# A minibinder for the Bacillus YhcN/YlaJ family sporulation lipoprotein

Target sequence: MESFNQSISQGAKKRALTMDEIIKSAAVNSNLDLYIAVTPEHHERFGLKPLRKKLQKQLSDEHPTFDVRVSTDKKIFMLLEKLERKIKEKKISKDEINKQLKFIGKKMESNT

Starting binder: MSKEKLTKSEKILRLSFLILAVQSVIEFYQELVESGKADEEATKEFIKNLRKIARAAMEILDN

Backbone model:
């Protein structure tokens, strides 16, 4: 049992990419937290809020014990993508993953 | 409760997510035990999460 297992995140990313409005995704899971950011196809107004809500509900239904946090923010996407790479390269500890996710979560809350 | 009908493939996919959730719930609780943080509240949450997963699985199988 690996502490870096990202199978939950991989499933969430695959689900997100089934939506026509999404062109990219980045996700990280740790403990019972699932963070995902998506790059939407261009929407002129208000399209981002319904997209985020739809994805939030879909993923929460599929991962009922996870605290699922969804963002369409570019900065959040870049932070999660960087974290994904560090996890894949095994250059980061679980404690640091959790620290980075806490930081990202705070950024998500401050940008509402 | 109105729920959409799931294809066989969708049922299998959702059940696979629930199997992964079991692994995550157990791993998290094991870490709490190892760090001395598995108090009564953590144990109750662990059991609650396992029941939640079992209920979700039964709903998928009954779909």
């Amino acid at each position: 049992m690996e502490s870096f297992n990202q199978s939950i995140s991989q499933g969430a990313k695959k689900r997100a990419l089934t939506m026509d409005e999404i062109i990219k995704s980045a996700a990280v899971n740790s403990n019972l937290d699932l963070y995902i950011a998506v790059t939407p196809e261009h929407h002129e107004r208000f399209g981002l809020k319904p997209l985020r809500k739809k994805l939030q509900k879909q993923l929460s239904d599929e991962h009922p014990t996870f605290d699922v946090r969804v963002s369409t923010d570019k900065k959040i996407f870049m932070l999660l993508e960087k974290l994904e790479r560090k996890i894949k390269e095994k250059k980061i500890s679980k404690d640091e993953i959790n620290k980075q996710l806490k930081f990202i979560g705070k950024k998500m809350e401050s940008n509402t | 409760m109105s729920k959409e009908k799931l294809t066989k493939s969708e049922k299998i996919l959702r059940l696979s997510f629930l199997i992964l959730a079991v692994q995550s719930v157990i791993e998290f609780y094991q870490e709490l035990v190892e760090s001395g943080k598995a108090d009564e509240e953590a144990t109750k949450e662990f059991i609650k999460n396992l029941r939640k997963i079992a209920r979700a699985a039964m709903e998928i199988l009954d779909n």

Every structure here was computed, and each change in binding is a model's estimate, not a measurement.

## The binding face of helix 1

The first candidate, L13->D + F17->L + E27->V, was predicted to destabilize the complex severely. In the starting binder's first helix, F17 lay against target G11, E62 and H63, E27 met target M1, and L13 grazed target R15. The mutant could not be placed reliably. Losing the aromatic ring may have mattered, but the mutations were not separated, and the starting design remained the baseline.

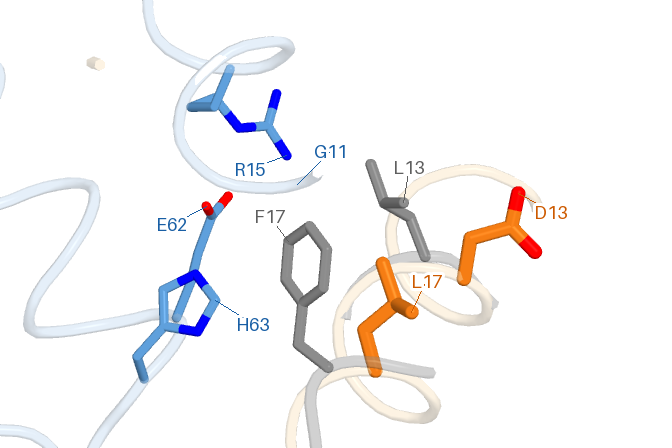
F17->L and L13->D overlaid on the earlier pose near target G11, R15, E62 and H63, with old side chains gray, new ones orange and target residues blue. Only one of the repeated predictions is pictured each time, with dashes for its possible hydrogen bonds; a bond that most other predictions lack is treated as absent in the text.

S24->N + E31->Q was predicted to stabilize the complex greatly and became the baseline. The binder shifted: position 24 moved from target F66 to N31, while position 31 exchanged a salt bridge with target K94 for neutral contacts with F4 and K94. Binder R14 and E27 gained hydrogen bonds to the target backbone at D61 and N5, respectively. Binder E10 lost its salt bridge to target R15, but R14 also escaped that arginine's like charge. The benefit probably came from this broader reseating, and neither amide can take sole credit.

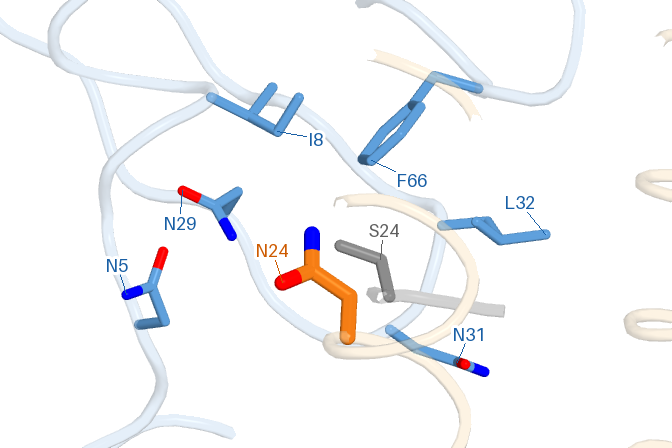
S24->N among target N5, I8, N29, N31, L32 and F66.

With V22->T + Q23->E + N24->S, predicted stability fell steeply. Binder Q23 had rested against target N5 and N24 against target N31, while V22 had no consistent partner. No dependable pose emerged, though restoring the short serine may have undone part of the previous gain.

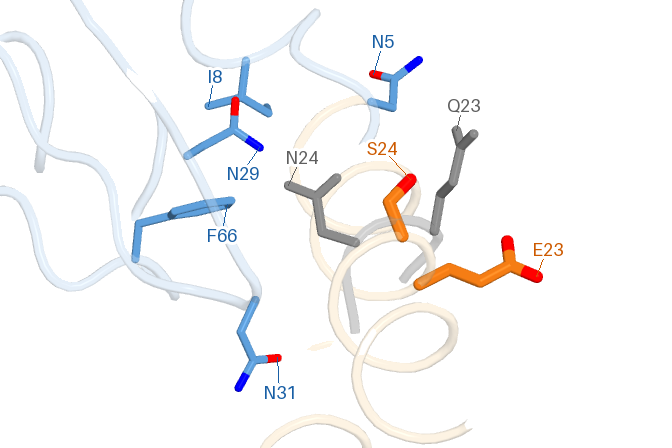
N24->S and Q23->E superimposed on the earlier pose, with target N5, I8, N29, N31 and F66.

## Helix 2 and the target's T65 loop

K52->R + I53->K was predicted to be strongly destabilizing. Both original residues, in the binder's second helix, touched target T65, and K52 also hydrogen-bonded to its backbone. The variant's position was unresolved. Arginine preserves lysine's charge, but lysine in place of isoleucine plausibly brought a charge into a spot suited to hydrocarbon.

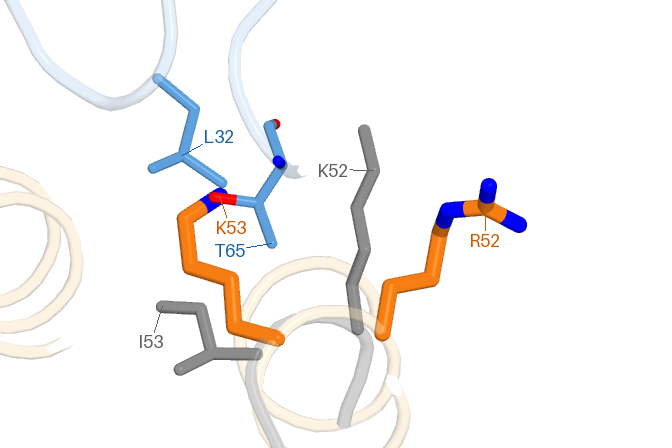
K52->R and I53->K laid over the earlier pose beside target L32 and T65.

F17->M + V25->M + K52->R also brought a large predicted destabilization. The baseline had set F17 against target E62 and H63, V25 against target L32, and K52 against target T65. Flexible methionines may fit less snugly than a flat ring and a compact branched side chain, but the model gave no trustworthy arrangement in which to check.

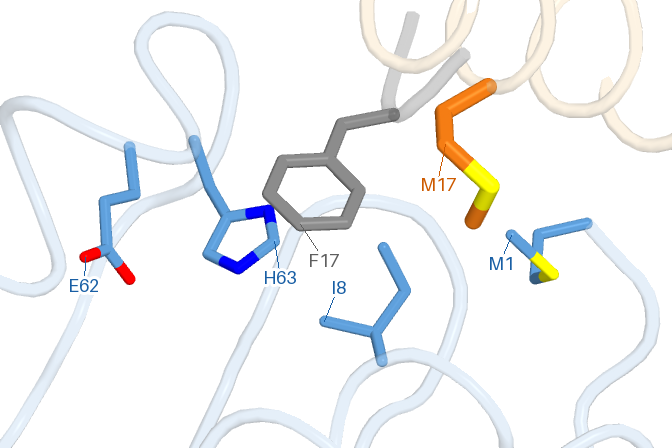
F17->M with target M1, I8, E62 and H63.

For N24->F + Q31->L + K52->L, the prediction was a far less stable complex. Polar side chains that had met target N31, F4, K94 and T65 all became hydrophobic, and the docking became uncertain. Greasier residues may be a poor match for these largely polar partners, and leucine could not supply K52's side-chain hydrogen bond.

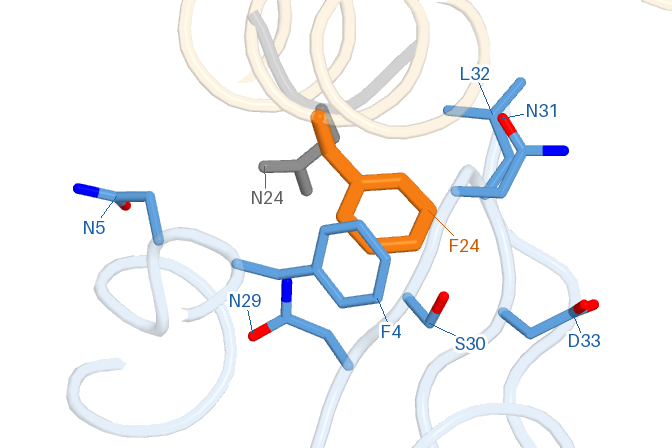
N24->F mapped onto the earlier pose near target F4, N5 and N29 through D33.

## Around the target's N-terminus and N31

L20->V + F28->N was predicted to destabilize the complex. The shorter V20 kept target I8 but traded S7 for N5. Binder N28 retained target N31, reached F4 and hydrogen-bonded to N98, which the phenylalanine had simply leaned against. Binder N24 moved from target N31 toward F4 and N5, and E27 lost its backbone hydrogen bond. The new polar bonds apparently did not repay these losses and the reduced hydrophobic surface.

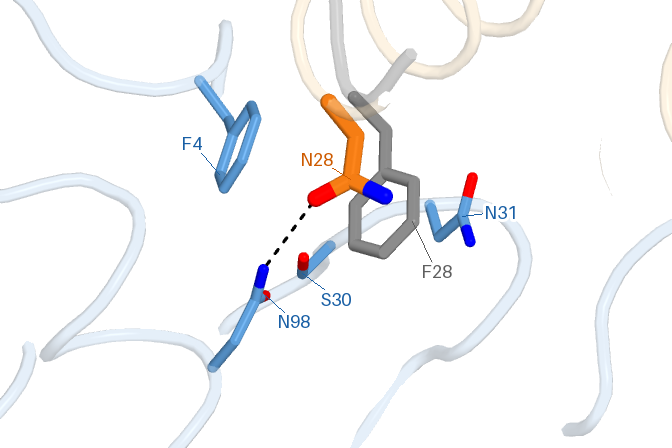
F28->N beside target F4, S30, N31 and N98.

The model predicted heavy destabilization for L18->Y + L20->F + I53->E. Binder L20 had sat against target S7 and I8, while I53 contacted target T65 and L18 only brushed it. No convincing pose was found. Crowding by the rings or a charge at 53 could be responsible, the latter echoing the earlier lysine.

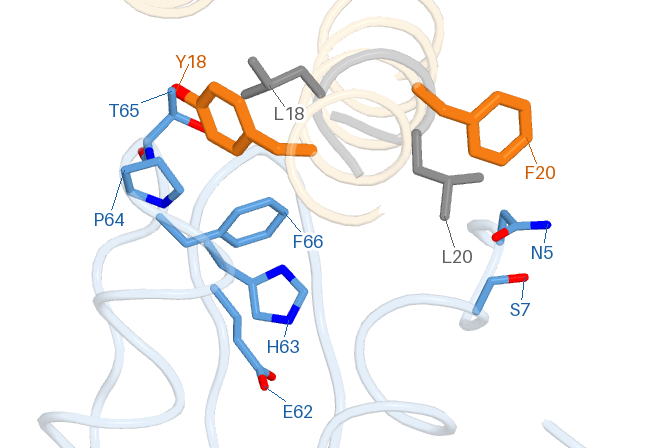
L20->F and L18->Y set on the earlier pose, with target N5, S7 and E62 through F66.

F28->N + Q30->A + E41->A lowered predicted stability sharply. This time N28 touched only target N31, and binder E27 and Q31 lost their respective holds on target N5 and F4. Neither alanine site had a regular target partner before or after, which casts suspicion on the missing ring, although indirect effects on the helices remain possible.

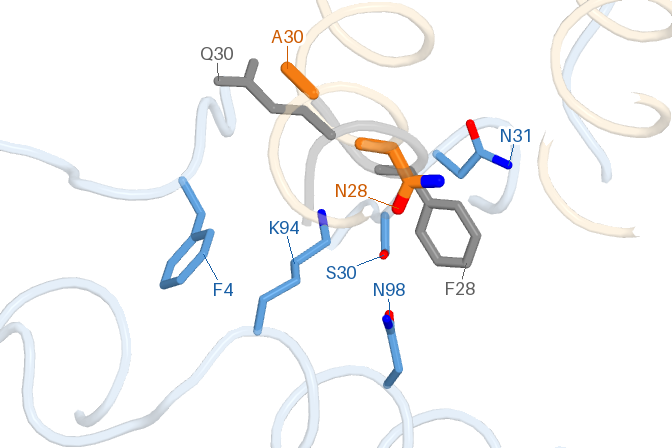
F28->N and Q30->A with target F4, S30, N31, K94 and N98.

F17->Q + F28->V was predicted to leave the complex much less stable. Binder Q17 kept target H63 but lost E62, and V28 met target F4 and N31 but no longer N98. New hydrogen bonds, from binder Q31 to target D95 and binder N49 to target N31, seemingly could not replace the broad surfaces of the phenylalanines.

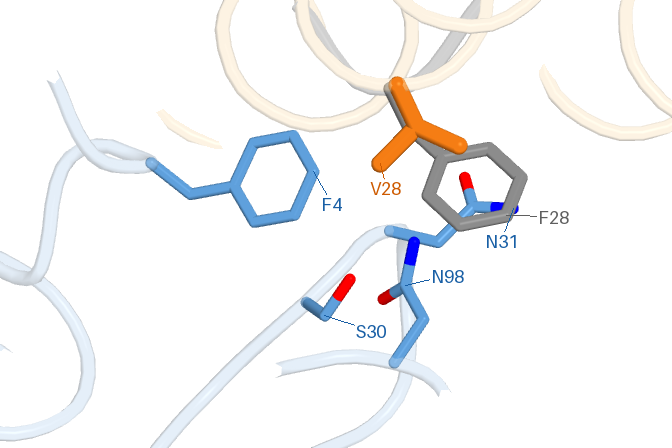
F28->V near target F4, S30, N31 and N98.

## Along helix 1, from target H63 to K94

A large predicted destabilization followed F17->N + Q31->E. The mutations removed the ring beside target E62 and H63 and restored the starting glutamate near target F4 and K94. Although that acid could in principle pair with the lysine again, the binder found no well-defined position.

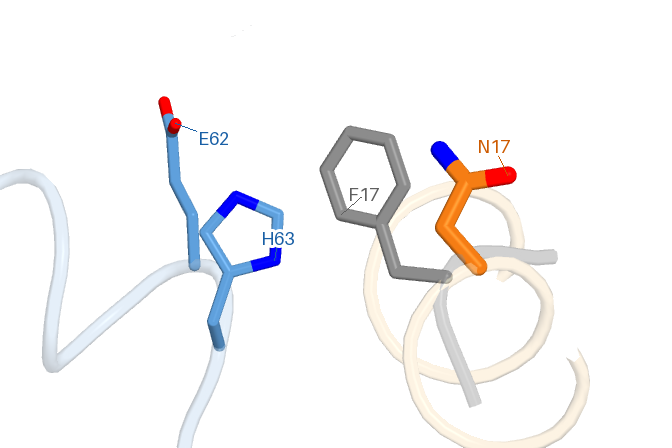
F17->N overlaid on the earlier pose at target E62 and H63.

L20->F + Q23->R was destabilizing in the prediction. Binder F20 still met target S7 and I8, R23 still met target N5, and N24 even gained a hydrogen bond to target N29. The contacts do not explain the decline, though the larger side chains may have fitted less comfortably.

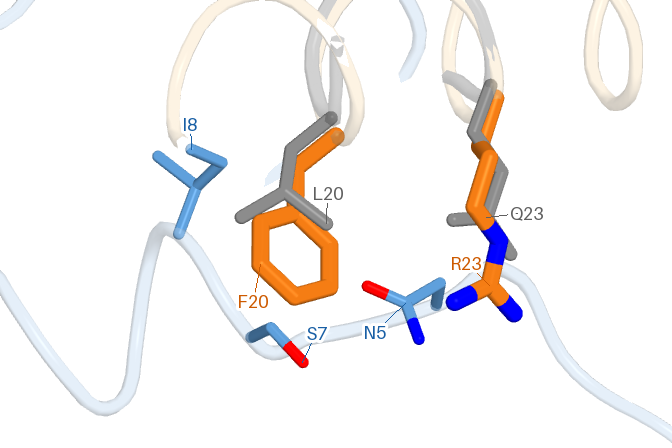
L20->F and Q23->R alongside target N5, S7 and I8.

The complex was also predicted to be destabilized by F17->A + K37->N. Alanine made only glancing contact with target I8, E62 and H63, and N37, in the binder's loop, gave up the lysine's salt bridge to target D95. Either loss could account for the result. The penalty was milder than in earlier candidates that replaced F17, a reminder that the accompanying mutations might have mattered too.

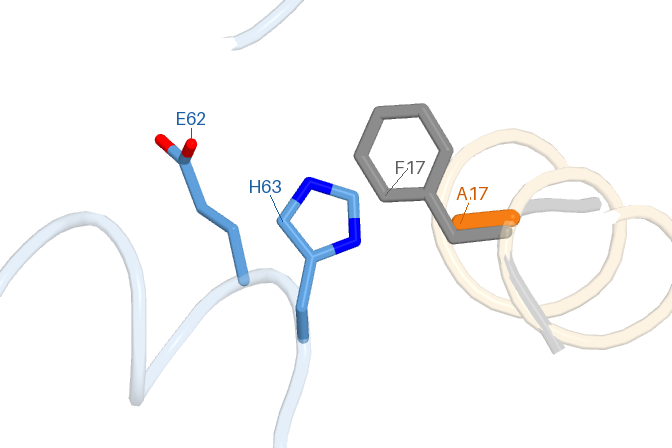
F17->A facing target E62 and H63.

A21->V + Q31->N was predicted to destabilize the complex substantially. Binder A21 had lightly touched target L32, T65 and F66, where a branched side chain might lack room. Asparagine kept the amide at 31 but shortened its reach toward target F4 and K94. Without a credible pose, both explanations remained tentative.

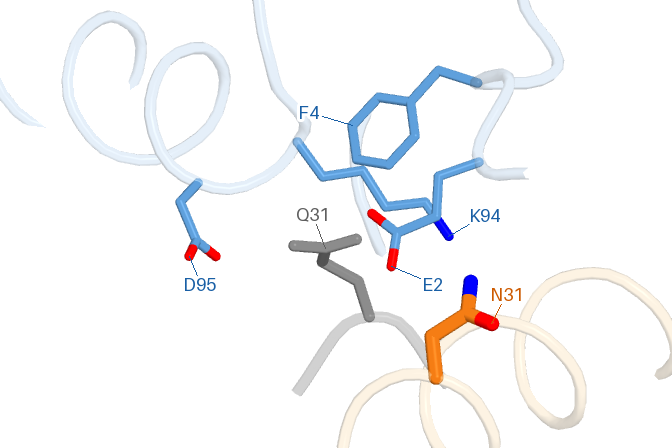
Q31->N with target E2, F4, K94 and D95.

S2->H + E27->F + F28->L produced a major drop in predicted stability. Position 2 stayed off the interface, but the binder shifted. F27 met target M1 and S3, giving up the glutamate's contact with F4 and hydrogen bond to N5, while L28 kept target N31 and exchanged N98 for L32. Binder R14 gained a salt bridge to target E62 but lost its bond to D61 and returned near R15. This partly resembled the starting arrangement, suggesting that the earlier reseating had been undone.

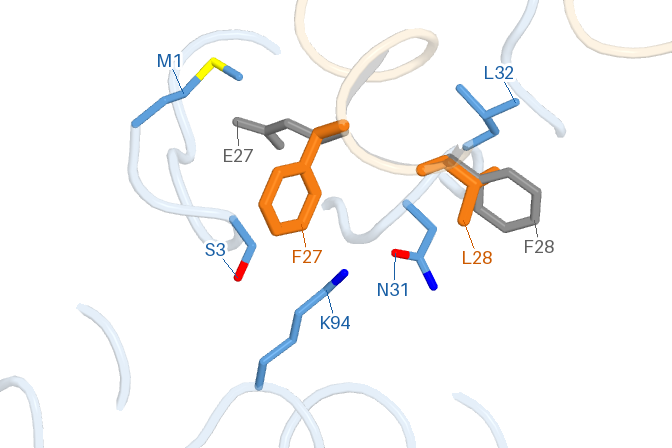
F28->L and E27->F with target M1, S3, N31, L32 and K94, the old binder laid onto the new pose.

L18->F + F28->Q was predicted to be highly destabilizing. It added bulk where binder L18 had skimmed target T65 and removed the ring lying against target N31 and N98. The pose was too uncertain to interpret, but the outcome matched the other candidates lacking F28.

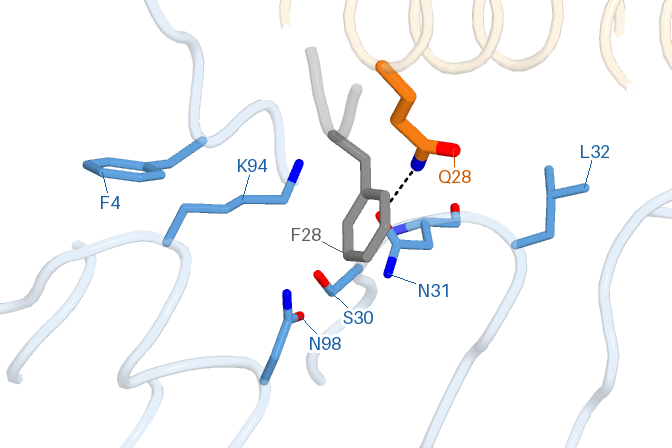
F28->Q among target F4, S30, N31, L32, K94 and N98.

## Binder position 17 and target E62

E4->K + F17->H + S35->N was predicted to stabilize the complex and became the baseline. Binder H17 kept target E62 and H63, added I8 and hydrogen-bonded to the E62 backbone. Nearby, binder L13 gained contact with target E62, and R14 and L18 with target P64, although Q23 left target N5 and K52 lost its hydrogen bond to T65. Binder K4 had no regular partner and N35 only grazed target D95. Histidine, a flat ring that can also hydrogen-bond, was therefore the likeliest contributor, though it was not tested alone.

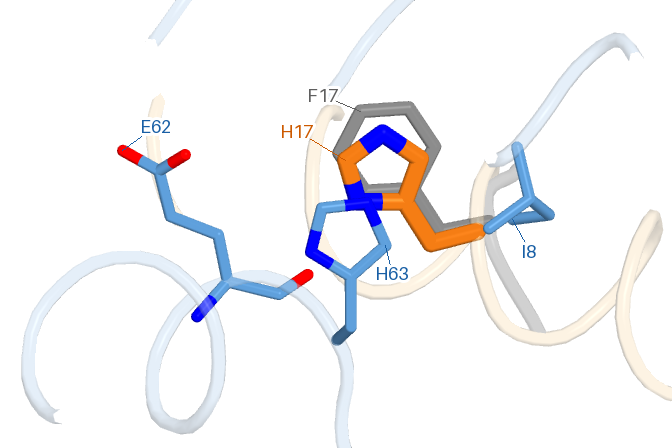
F17->H beside target I8, E62 and H63.

H17->N + K37->E was predicted to destabilize the complex dramatically, and it could not be docked with any certainty. Asparagine can hydrogen-bond but lacks the ring that had lain against target I8, E62 and H63. Glutamate at 37 replaced the salt-bridge partner of target D95 with a like charge, so both mutations may have hurt.

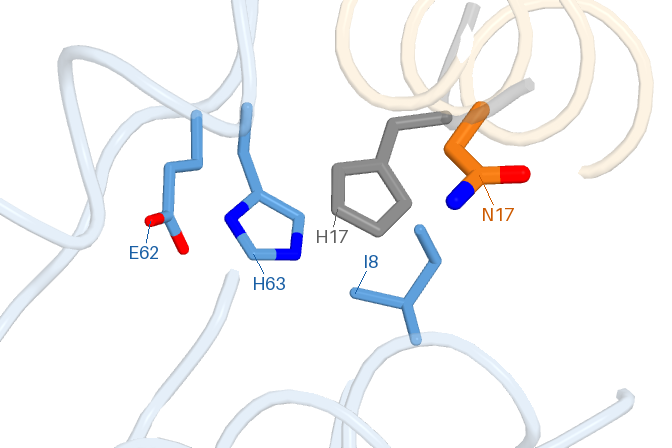
H17->N superimposed on the earlier pose at target I8, E62 and H63.

## What the target wants from a binder

The best design carried E4->K + F17->H + S24->N + E31->Q + S35->N. Its interface was modelled with confidence, and its complex was predicted to be far more stable than the starting one.

Final binder: MSKKKLTKSEKILRLSHLILAVQNVIEFYQQLVENGKADEEATKEFIKNLRKIARAAMEILDN

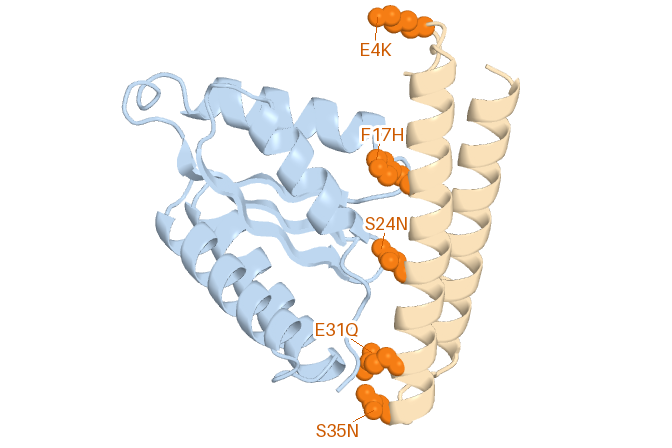
The final complex, with the target pale blue, the binder pale orange and side chains that differ from the start as orange spheres.

Although mutations were always tested in combination, the predictions favored an aromatic ring at each end of helix 1's binding face. Position 17 did best as histidine, which combined contact with target I8, E62 and H63 with a backbone hydrogen bond. Position 28 did best as phenylalanine, spread across target F4, N31 and N98. Between them, the model preferred modest hydrophobic residues: L20 against target S7 and I8, A21 against F66, and V25 against L32. On helix 2, K52 and I53 covered target T65.

The favored polar residues were the amides N24, at target N31, and Q31, at target F4 and K94. Binder R14 and E27 bonded to the target backbone at D61 and N5, and binder K37 supplied a positive charge for target D95.

The predictions argued against non-aromatic residues at 17 or 28, extra bulk at 18, 20, 21 or 25, a charge at 53, loss of the lysine at 37, and hydrophobic replacements at 24, 27 or 31. Extra hydrogen bonds did not rescue candidates that had given up a ring.